How does an antibody grip a helical surface where greasy side chains lie among charged ones? Covering the first kind is rewarding, but stripping water from the second is costly unless they find new partners. That is the problem posed by our target, an Arc-like DNA binding domain-containing protein.

Target sequence: MSYLDTTELLQNQDTWKRSQVRLPNSLYQVVAKYAEDKSMSLNTAIIHLLDIGLVRETERIQSIRELKRALNEANAKMQALENQSE

Starting antibody Fv: VH: EVQLLESGGGLVQPGGSLRLSCAASGFTFSRSMMSWVRQAPGKGLEWVSSISMLGILIYYADSVKGRFTISRDNSKNTLYLQMNSLRAEDTAVYYCARHILNLPRFYWYMPVWGQGTTVTVSS VL: QAVLTQPASLSASPGASASLTCTLRSGFSVGAYPIYWYQQKPGSPPQYLLRYDSDSDKQQGSGVPSRFSGSKDASANAGILLISGLQSEDEADYYCMILYFGREVFGGGTKLTVL

The predicted pose of the binder on its target:
Amino acid sequence: MSYLDTTELLQNQDTWKRSQVRLPNSLYQVVAKYAEDKSMSLNTAIIHLLDIGLVRETERIQSIRELKRALNEANAKMQALENQSE
Amino acid sequence: EVQLLESGGGLVQPGGSLRLSCAASGFTFSRSMMSWVRQAPGKGLEWVSSISMLGILIYYADSVKGRFTISRDNSKNTLYLQMNSLRAEDTAVYYCARHILNLPRFYWYMPVWGQGTTVTVSS
Amino acid sequence: QAVLTQPASLSASPGASASLTCTLRSGFSVGAYPIYWYQQKPGSPPQYLLRYDSDSDKQQGSGVPSRFSGSKDASANAGILLISGLQSEDEADYYCMILYFGREVFGGGTKLTVL
Repeated sequence: MSYLDTTELLQNQDTWKRSQVRLPNSLYQVVAKYAEDKSMSLNTAIIHLLDIGLVRETERIQSIRELKRALNEANAKMQALENQSE
Repeated sequence: EVQLLESGGGLVQPGGSLRLSCAASGFTFSRSMMSWVRQAPGKGLEWVSSISMLGILIYYADSVKGRFTISRDNSKNTLYLQMNSLRAEDTAVYYCARHILNLPRFYWYMPVWGQGTTVTVSS
Repeated sequence: QAVLTQPASLSASPGASASLTCTLRSGFSVGAYPIYWYQQKPGSPPQYLLRYDSDSDKQQGSGVPSRFSGSKDASANAGILLISGLQSEDEADYYCMILYFGREVFGGGTKLTVL
């Protein structure tokens, strides 16, 4: 599989912010294995996982909104049914 | 000024291929999730594909899976759609669209469309 | 079944108001989604009008007149586009949209005729 998007990301590094992170050893090894399997640097692997992670977090937040709204609607319906039986 | 300009449309026979481009300017392209949306003649709008800021996470409509490939080149501020095995039902105006991340509420929103490029698939 | 449903057409007189609805399918709560509205005139791309999530979280598109406004009707599970003081240039197709996990989901559109 081509990693053209990965290559394109690396081509834009002159505008990047430098930041340091410390990784637990077990997480480091998993991310390093991911990087090796995908033929990319550790730095690129971290960036890929952050790109995925940001999208997935927005999806998780939306799922929570859906569940909260559904719960509120169900609670309101149950309350209305209780009032009718009285 | 935020601008999105699609190109690469044209007339093609069924089974053919086209590659669409969307040139972006006036914003930080690499910080946007991008989409392709299409509109067949006399029909409504249909989502085609979306791609994450760095191109790692990609979504396709079922109608185009396996035939279309979305990609982006953040160094050239350009979004692409490679369309293979084209069918008559792919005839449409194709628009690119930009999504912006709302950081306080952490959701995507989309204020900008391109001008569109027309793809006609006919014998 | 469509996720977003809009009436196919609507007619209203100049100077009057039009209320365009966008109803979400069962399983989707209008309260959970910002509702986007677009105007499309023949031969032109769709133009962003506004987004409405709540009175504290809404956005008017650049240059869009204040006579365009959004709201929600929770009992009908619908987003609403209100156009007051209708003018002849408001004659257009109007689409609603939600973002569902990074995908644009559109209604079928409403053709507004100003007679």

All structures and changes in binding here are computed, not measured. Numbering is sequential along each chain.

## Heavy 57 and light 29

Heavy Leu57 rests against target Val55 and Arg56, while light Ser29 hydrogen-bonds to target Glu73. What should we expect from heavy leucine 57 to aspartate with light serine 29 to glutamate?

Binding is expected to diminish sharply, and no reliable pose emerges. One acid probably spoils a hydrophobic contact, while the other may repel Glu73.

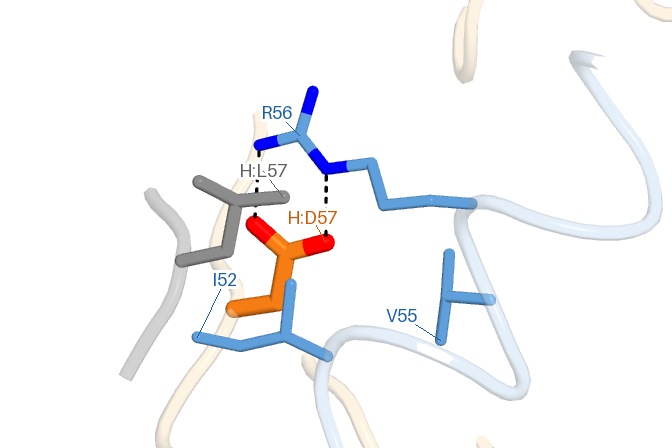
Heavy leucine 57 to aspartate beside target Ile52, Val55 and Arg56, with the old side chain gray, the new one orange and the target blue. Dashes in these pictures mark polar contacts in a single prediction; a bond that most other predictions lack is treated as absent in the text.

## Heavy 55

The backbone of heavy Gly55 hydrogen-bonds to target Asp51. Would heavy glycine 55 to isoleucine help engagement?

No, it should hinder it severely. The complex cannot be placed with confidence, but a branched residue may resist a loop shape that glycine adopts easily.

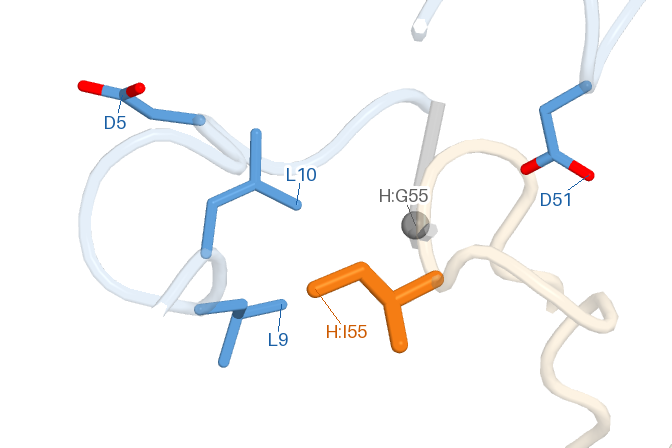
Heavy glycine 55 to isoleucine near target Leu9, Leu10 and Asp51.

## Heavy 106 and 108

Heavy Phe106 lies across target Leu54, Glu57, Thr58 and Ile61, and heavy Trp108 touches and hydrogen-bonds to that threonine. If we introduce heavy phenylalanine 106 to tyrosine and tryptophan 108 to tyrosine, does binding go down?

Yes, predicted binding drops steeply, leaving no trustworthy structure. Burying a hydroxyl at 106 could be costly, as could shrinking the ring at 108.

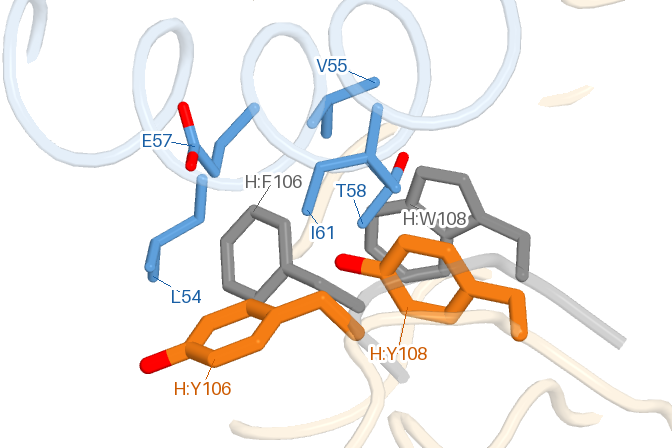
Heavy phenylalanine 106 and tryptophan 108, each to tyrosine, near target Leu54, Thr58 and Ile61.

## Heavy 55 and light 53

Light Asp53 forms a salt bridge with target Arg65, and heavy Gly55 bonds to target Asp51. Is heavy glycine 55 to alanine with light aspartate 53 to asparagine favourable or unfavourable?

Unfavourable, by prediction. The geometry is uncertain, so either a strained loop or a lost charge pair might be responsible.

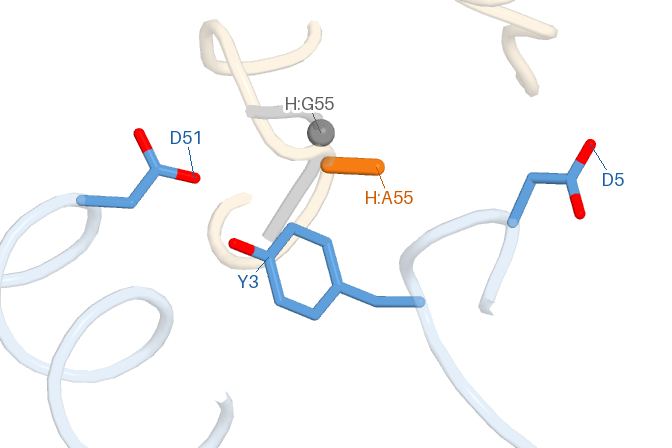
Heavy glycine 55 to alanine near target Tyr3, Asp5 and Asp51.

## Heavy 108 and light 32

Heavy Trp108 meets target Thr58. Light Ala32 nestles against target Arg65 and Glu66, with backbone hydrogen bonds to Gln62 and Arg65. Do heavy tryptophan 108 to histidine and light alanine 32 to serine push affinity up or down?

Computed affinity goes down. With no dependable pose, we can only suspect that the smaller ring or the added hydroxyl weakens packing.

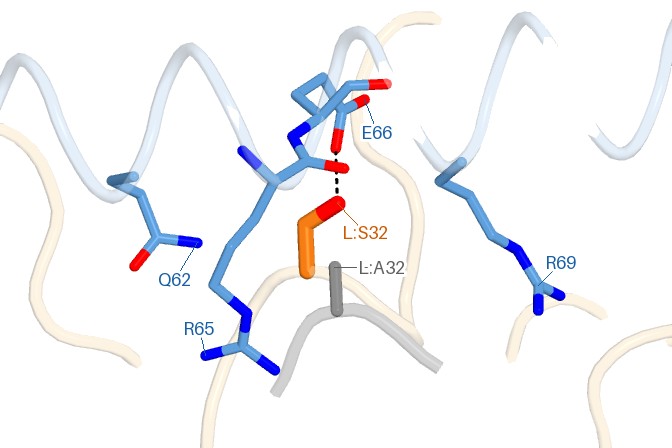
Light alanine 32 to serine among target Gln62, Arg65, Glu66 and Arg69.

## Heavy 54 and light 102

Heavy Leu54 touches target Leu9 and Asp51, while light Gly102 has no consistent partner. Would a mutant with heavy leucine 54 to phenylalanine and light glycine 102 to serine be preferred over the parent sequence?

Yes, it is predicted to bind better, and both mutations join the parent sequence. In a shifted pose, heavy Phe54 trades target Leu9 for Ile47 and keeps a backbone bond to Asp51. Light Ser102 grazes target Val55 and Glu59, and heavy Leu57 now reaches target Ile52. Better hydrophobic coverage is plausible, though neither mutation can claim the credit alone.

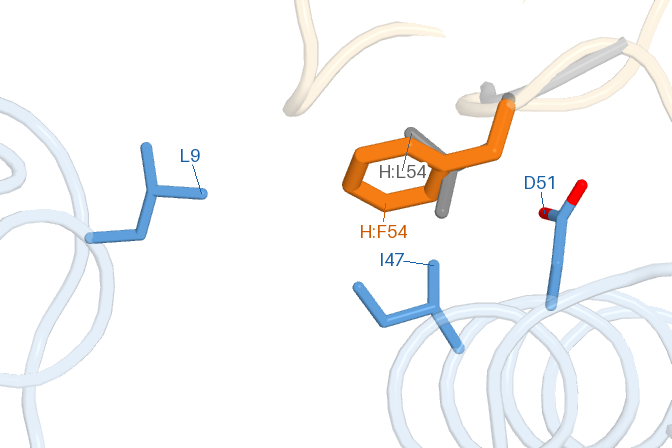
Heavy leucine 54 to phenylalanine near target Leu9, Ile47 and Asp51.

## Heavy 53 and light 101

Heavy Met53 leans on target Leu54 and bonds through its backbone to Asp51. Light Phe101 covers target Glu59 and Gln62. What is the likely effect of heavy methionine 53 to lysine with light phenylalanine 101 to asparagine?

Much weaker binding is expected. No convincing arrangement appears, perhaps because both mutations put polar groups where nonpolar ones packed.

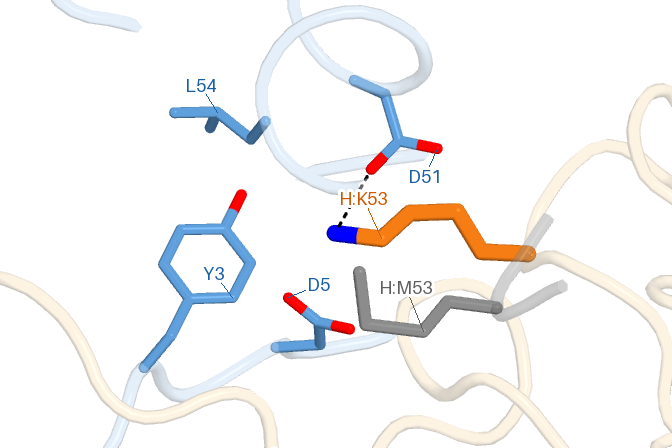
Heavy methionine 53 to lysine near target Asp51 and Leu54.

## Heavy 57 and light 32

Heavy Leu57 contacts target Ile52, Val55 and Arg56, and light Ala32 sits against target Arg65 and Glu66. Would you expect heavy leucine 57 to glutamine with light alanine 32 to glutamate to help?

No, predicted engagement suffers badly, and the pose is unresolved. Glutamine may be too polar for its patch, and glutamate may crowd its site or repel Glu66.

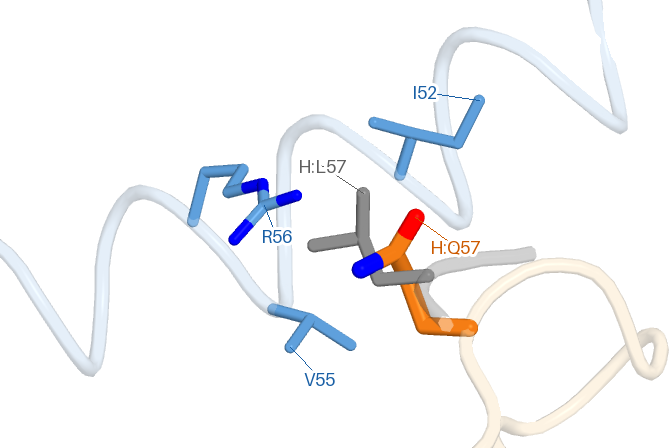
Heavy leucine 57 to glutamine beside target Ile52, Val55 and Arg56.

## Heavy 55 and light 101

Heavy Gly55 still bonds to target Asp51, and light Phe101 lies over target Glu59 and Gln62. Does binding fall with heavy glycine 55 to tyrosine and light phenylalanine 101 to histidine?

Yes, modelled binding falls. Heavy Tyr55 keeps the backbone bond and reaches target Leu9, but light His101 only brushes target Glu59. Lost packing or loop strain could outweigh the new contact.

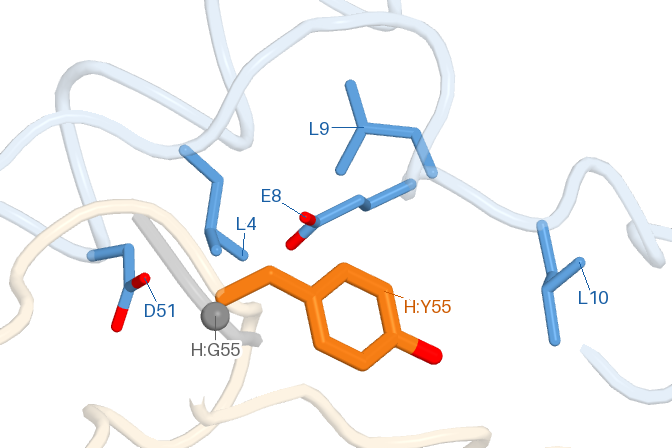
Heavy glycine 55 to tyrosine near target Leu9 and Asp51, with the old binder laid onto the new pose.

## Heavy 59 and 106

Heavy Tyr59 hydrogen-bonds to target Glu59, and heavy Phe106 spans target Leu54, Glu57, Thr58 and Ile61. Do heavy tyrosine 59 to glutamine and phenylalanine 106 to arginine favour binding?

The prediction is unfavourable. The pose moves, heavy Gln59 finds no lasting partner, and heavy Met53 loses target Leu54. Heavy Arg106 meets target Ile61 and Arg65, where the neighbouring positive charges probably repel.

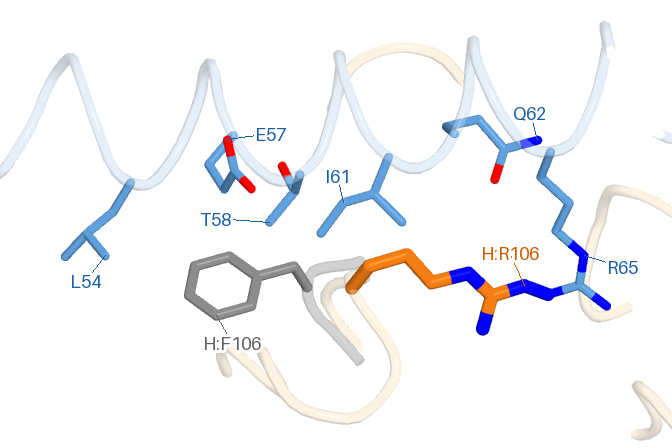
Heavy phenylalanine 106 to arginine near target Leu54, Thr58, Ile61 and Arg65.

## Heavy 55 revisited

Now take heavy glycine 55 to tyrosine alone, at that backbone contact with target Asp51. Which way does affinity move?

Down, the calculation says. The binder shifts, and heavy Tyr55 retains the bond, touches target Leu4 and His48, and hydrogen-bonds to the latter. These added contacts do not explain the loss, which again suggests a backbone preference for glycine.

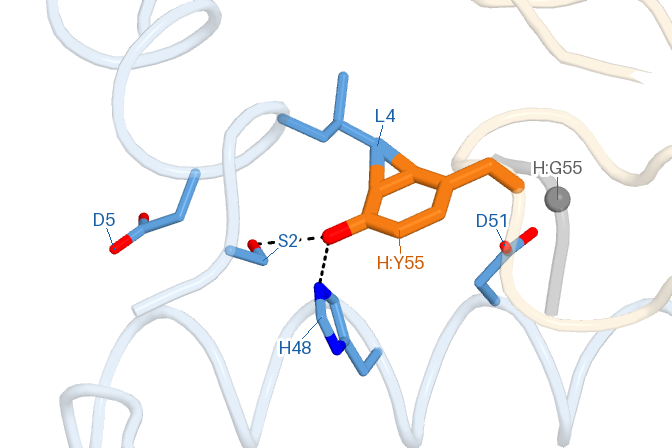
Heavy glycine 55 to tyrosine near target Leu4, His48 and Asp51.

## Heavy 54 and 108

Heavy Phe54 presses on target Ile47 and Asp51, and heavy Trp108 on target Thr58. Would heavy phenylalanine 54 to histidine with tryptophan 108 to asparagine beat the parent sequence?

No, the parent sequence is predicted to bind far better. The mutant has no credible pose, but its smaller, more polar side chains likely sacrifice packing.

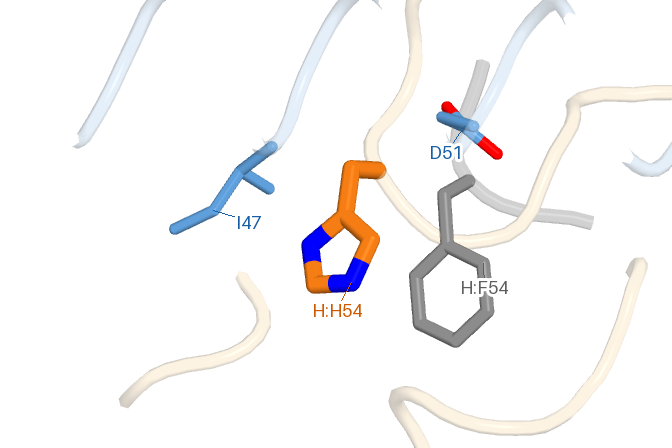
Heavy phenylalanine 54 to histidine beside target Ile47 and Asp51.

## Heavy 56

Heavy Ile56 touches target His48, Asp51 and Ile52, with a backbone bond to Asp51. What should heavy isoleucine 56 to threonine do?

It is expected to enhance binding, and it enters the parent sequence. Heavy Thr56 keeps those contacts and adds another hydrogen bond to Asp51, while a shift brings heavy Thr28 against target Asp14. Threonine seems to suit this mixed surface because it branches like isoleucine yet offers a hydroxyl.

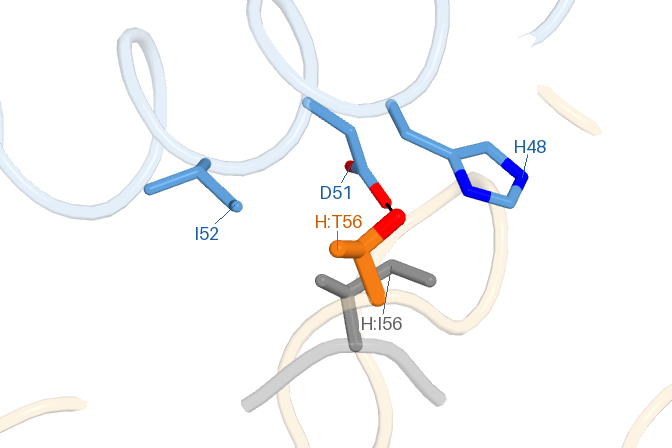
Heavy isoleucine 56 to threonine beside target His48, Asp51 and Ile52.

## Heavy 53 and light 28

Heavy Met53 contacts target Asp51 and Leu54, while light Phe28 just skims target Glu66. Should heavy methionine 53 to arginine with light phenylalanine 28 to lysine aid engagement?

No, the pair is predicted to hinder it greatly, and no clear pose results. Nearby acids may not repay the loss of nonpolar packing, whether against the target or within the antibody.

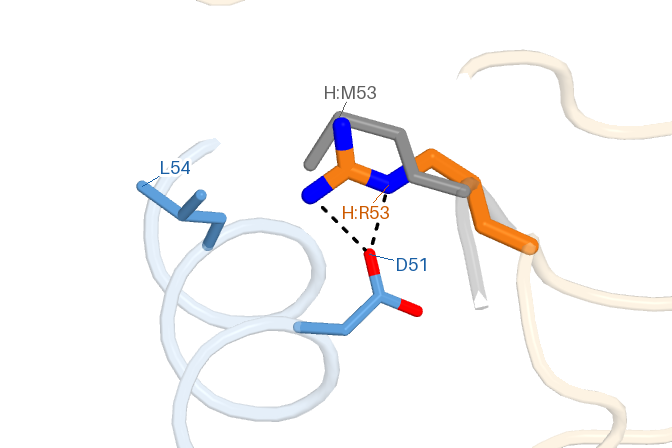
Heavy methionine 53 to arginine beside target Asp51 and Leu54.

## Heavy 57 and light 100

Heavy Leu57 rests on target Ile52, Val55 and Arg56, whereas light Tyr100 makes no persistent contact. If we introduce heavy leucine 57 to valine and light tyrosine 100 to arginine, does binding go down?

No, predicted binding goes up, and both mutations are kept. Heavy Val57 holds Ile52 and Val55 but releases Arg56. Light Arg100 forms a salt bridge with target Glu66, and light Ala32 regains a backbone bond to target Arg65. The charge pair may drive the gain, but the mutations are not tested separately.

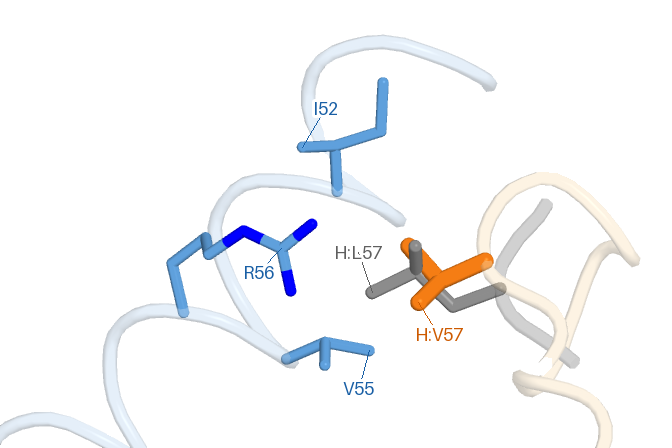
Heavy leucine 57 to valine beside target Ile52, Val55 and Arg56.

## What does this target want?

The best design in the series carries heavy Phe54, Thr56 and Val57 with light Arg100 and Ser102. It is predicted to bind far better than the start, with moderate confidence in its modelled interface.

Final sequence: VH: EVQLLESGGGLVQPGGSLRLSCAASGFTFSRSMMSWVRQAPGKGLEWVSSISMFGTVIYYADSVKGRFTISRDNSKNTLYLQMNSLRAEDTAVYYCARHILNLPRFYWYMPVWGQGTTVTVSS VL: QAVLTQPASLSASPGASASLTCTLRSGFSVGAYPIYWYQQKPGSPPQYLLRYDSDSDKQQGSGVPSRFSGSKDASANAGILLISGLQSEDEADYYCMILRFSREVFGGGTKLTVL

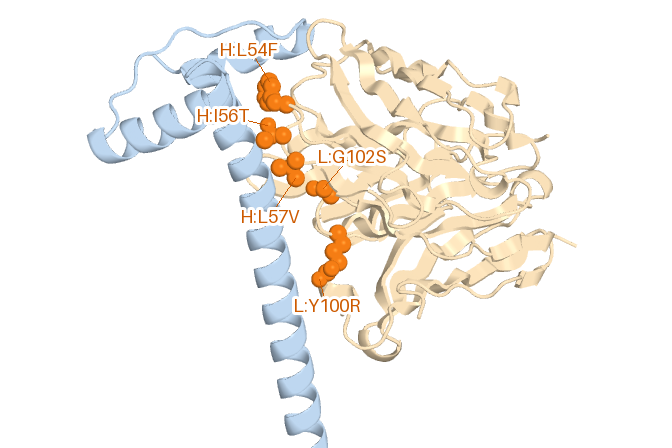
The whole final complex, with the target pale blue, the binder pale orange and side chains that differ from the start as orange spheres.

The predictions favour surrounding target Asp51 with hydrogen bonds from heavy residues 52 to 56, keeping glycine at 55 and threonine at 56. Only those two choices rest on single mutations, so the rest is more tentative.

On the heavy chain, they also favour nonpolar side chains: Met53 and Phe106 over target Leu54, Phe54 over target Ile47, and Val57 over target Ile52 and Val55. Heavy Tyr59 supplies hydrogen bonds to target Arg56 and Glu59. Heavy Trp108 seems worth keeping, although it is not among the final contacts.

On the light chain, they favour complementary charges, with Asp53 facing target Arg65 and Arg100 facing target Glu66, supported by a small Ala32 and aromatic Tyr33 and Phe101. They argue against enlarging heavy Gly55, bringing like charges together, or replacing hydrophobic packing with a charge merely because an opposite charge lies nearby.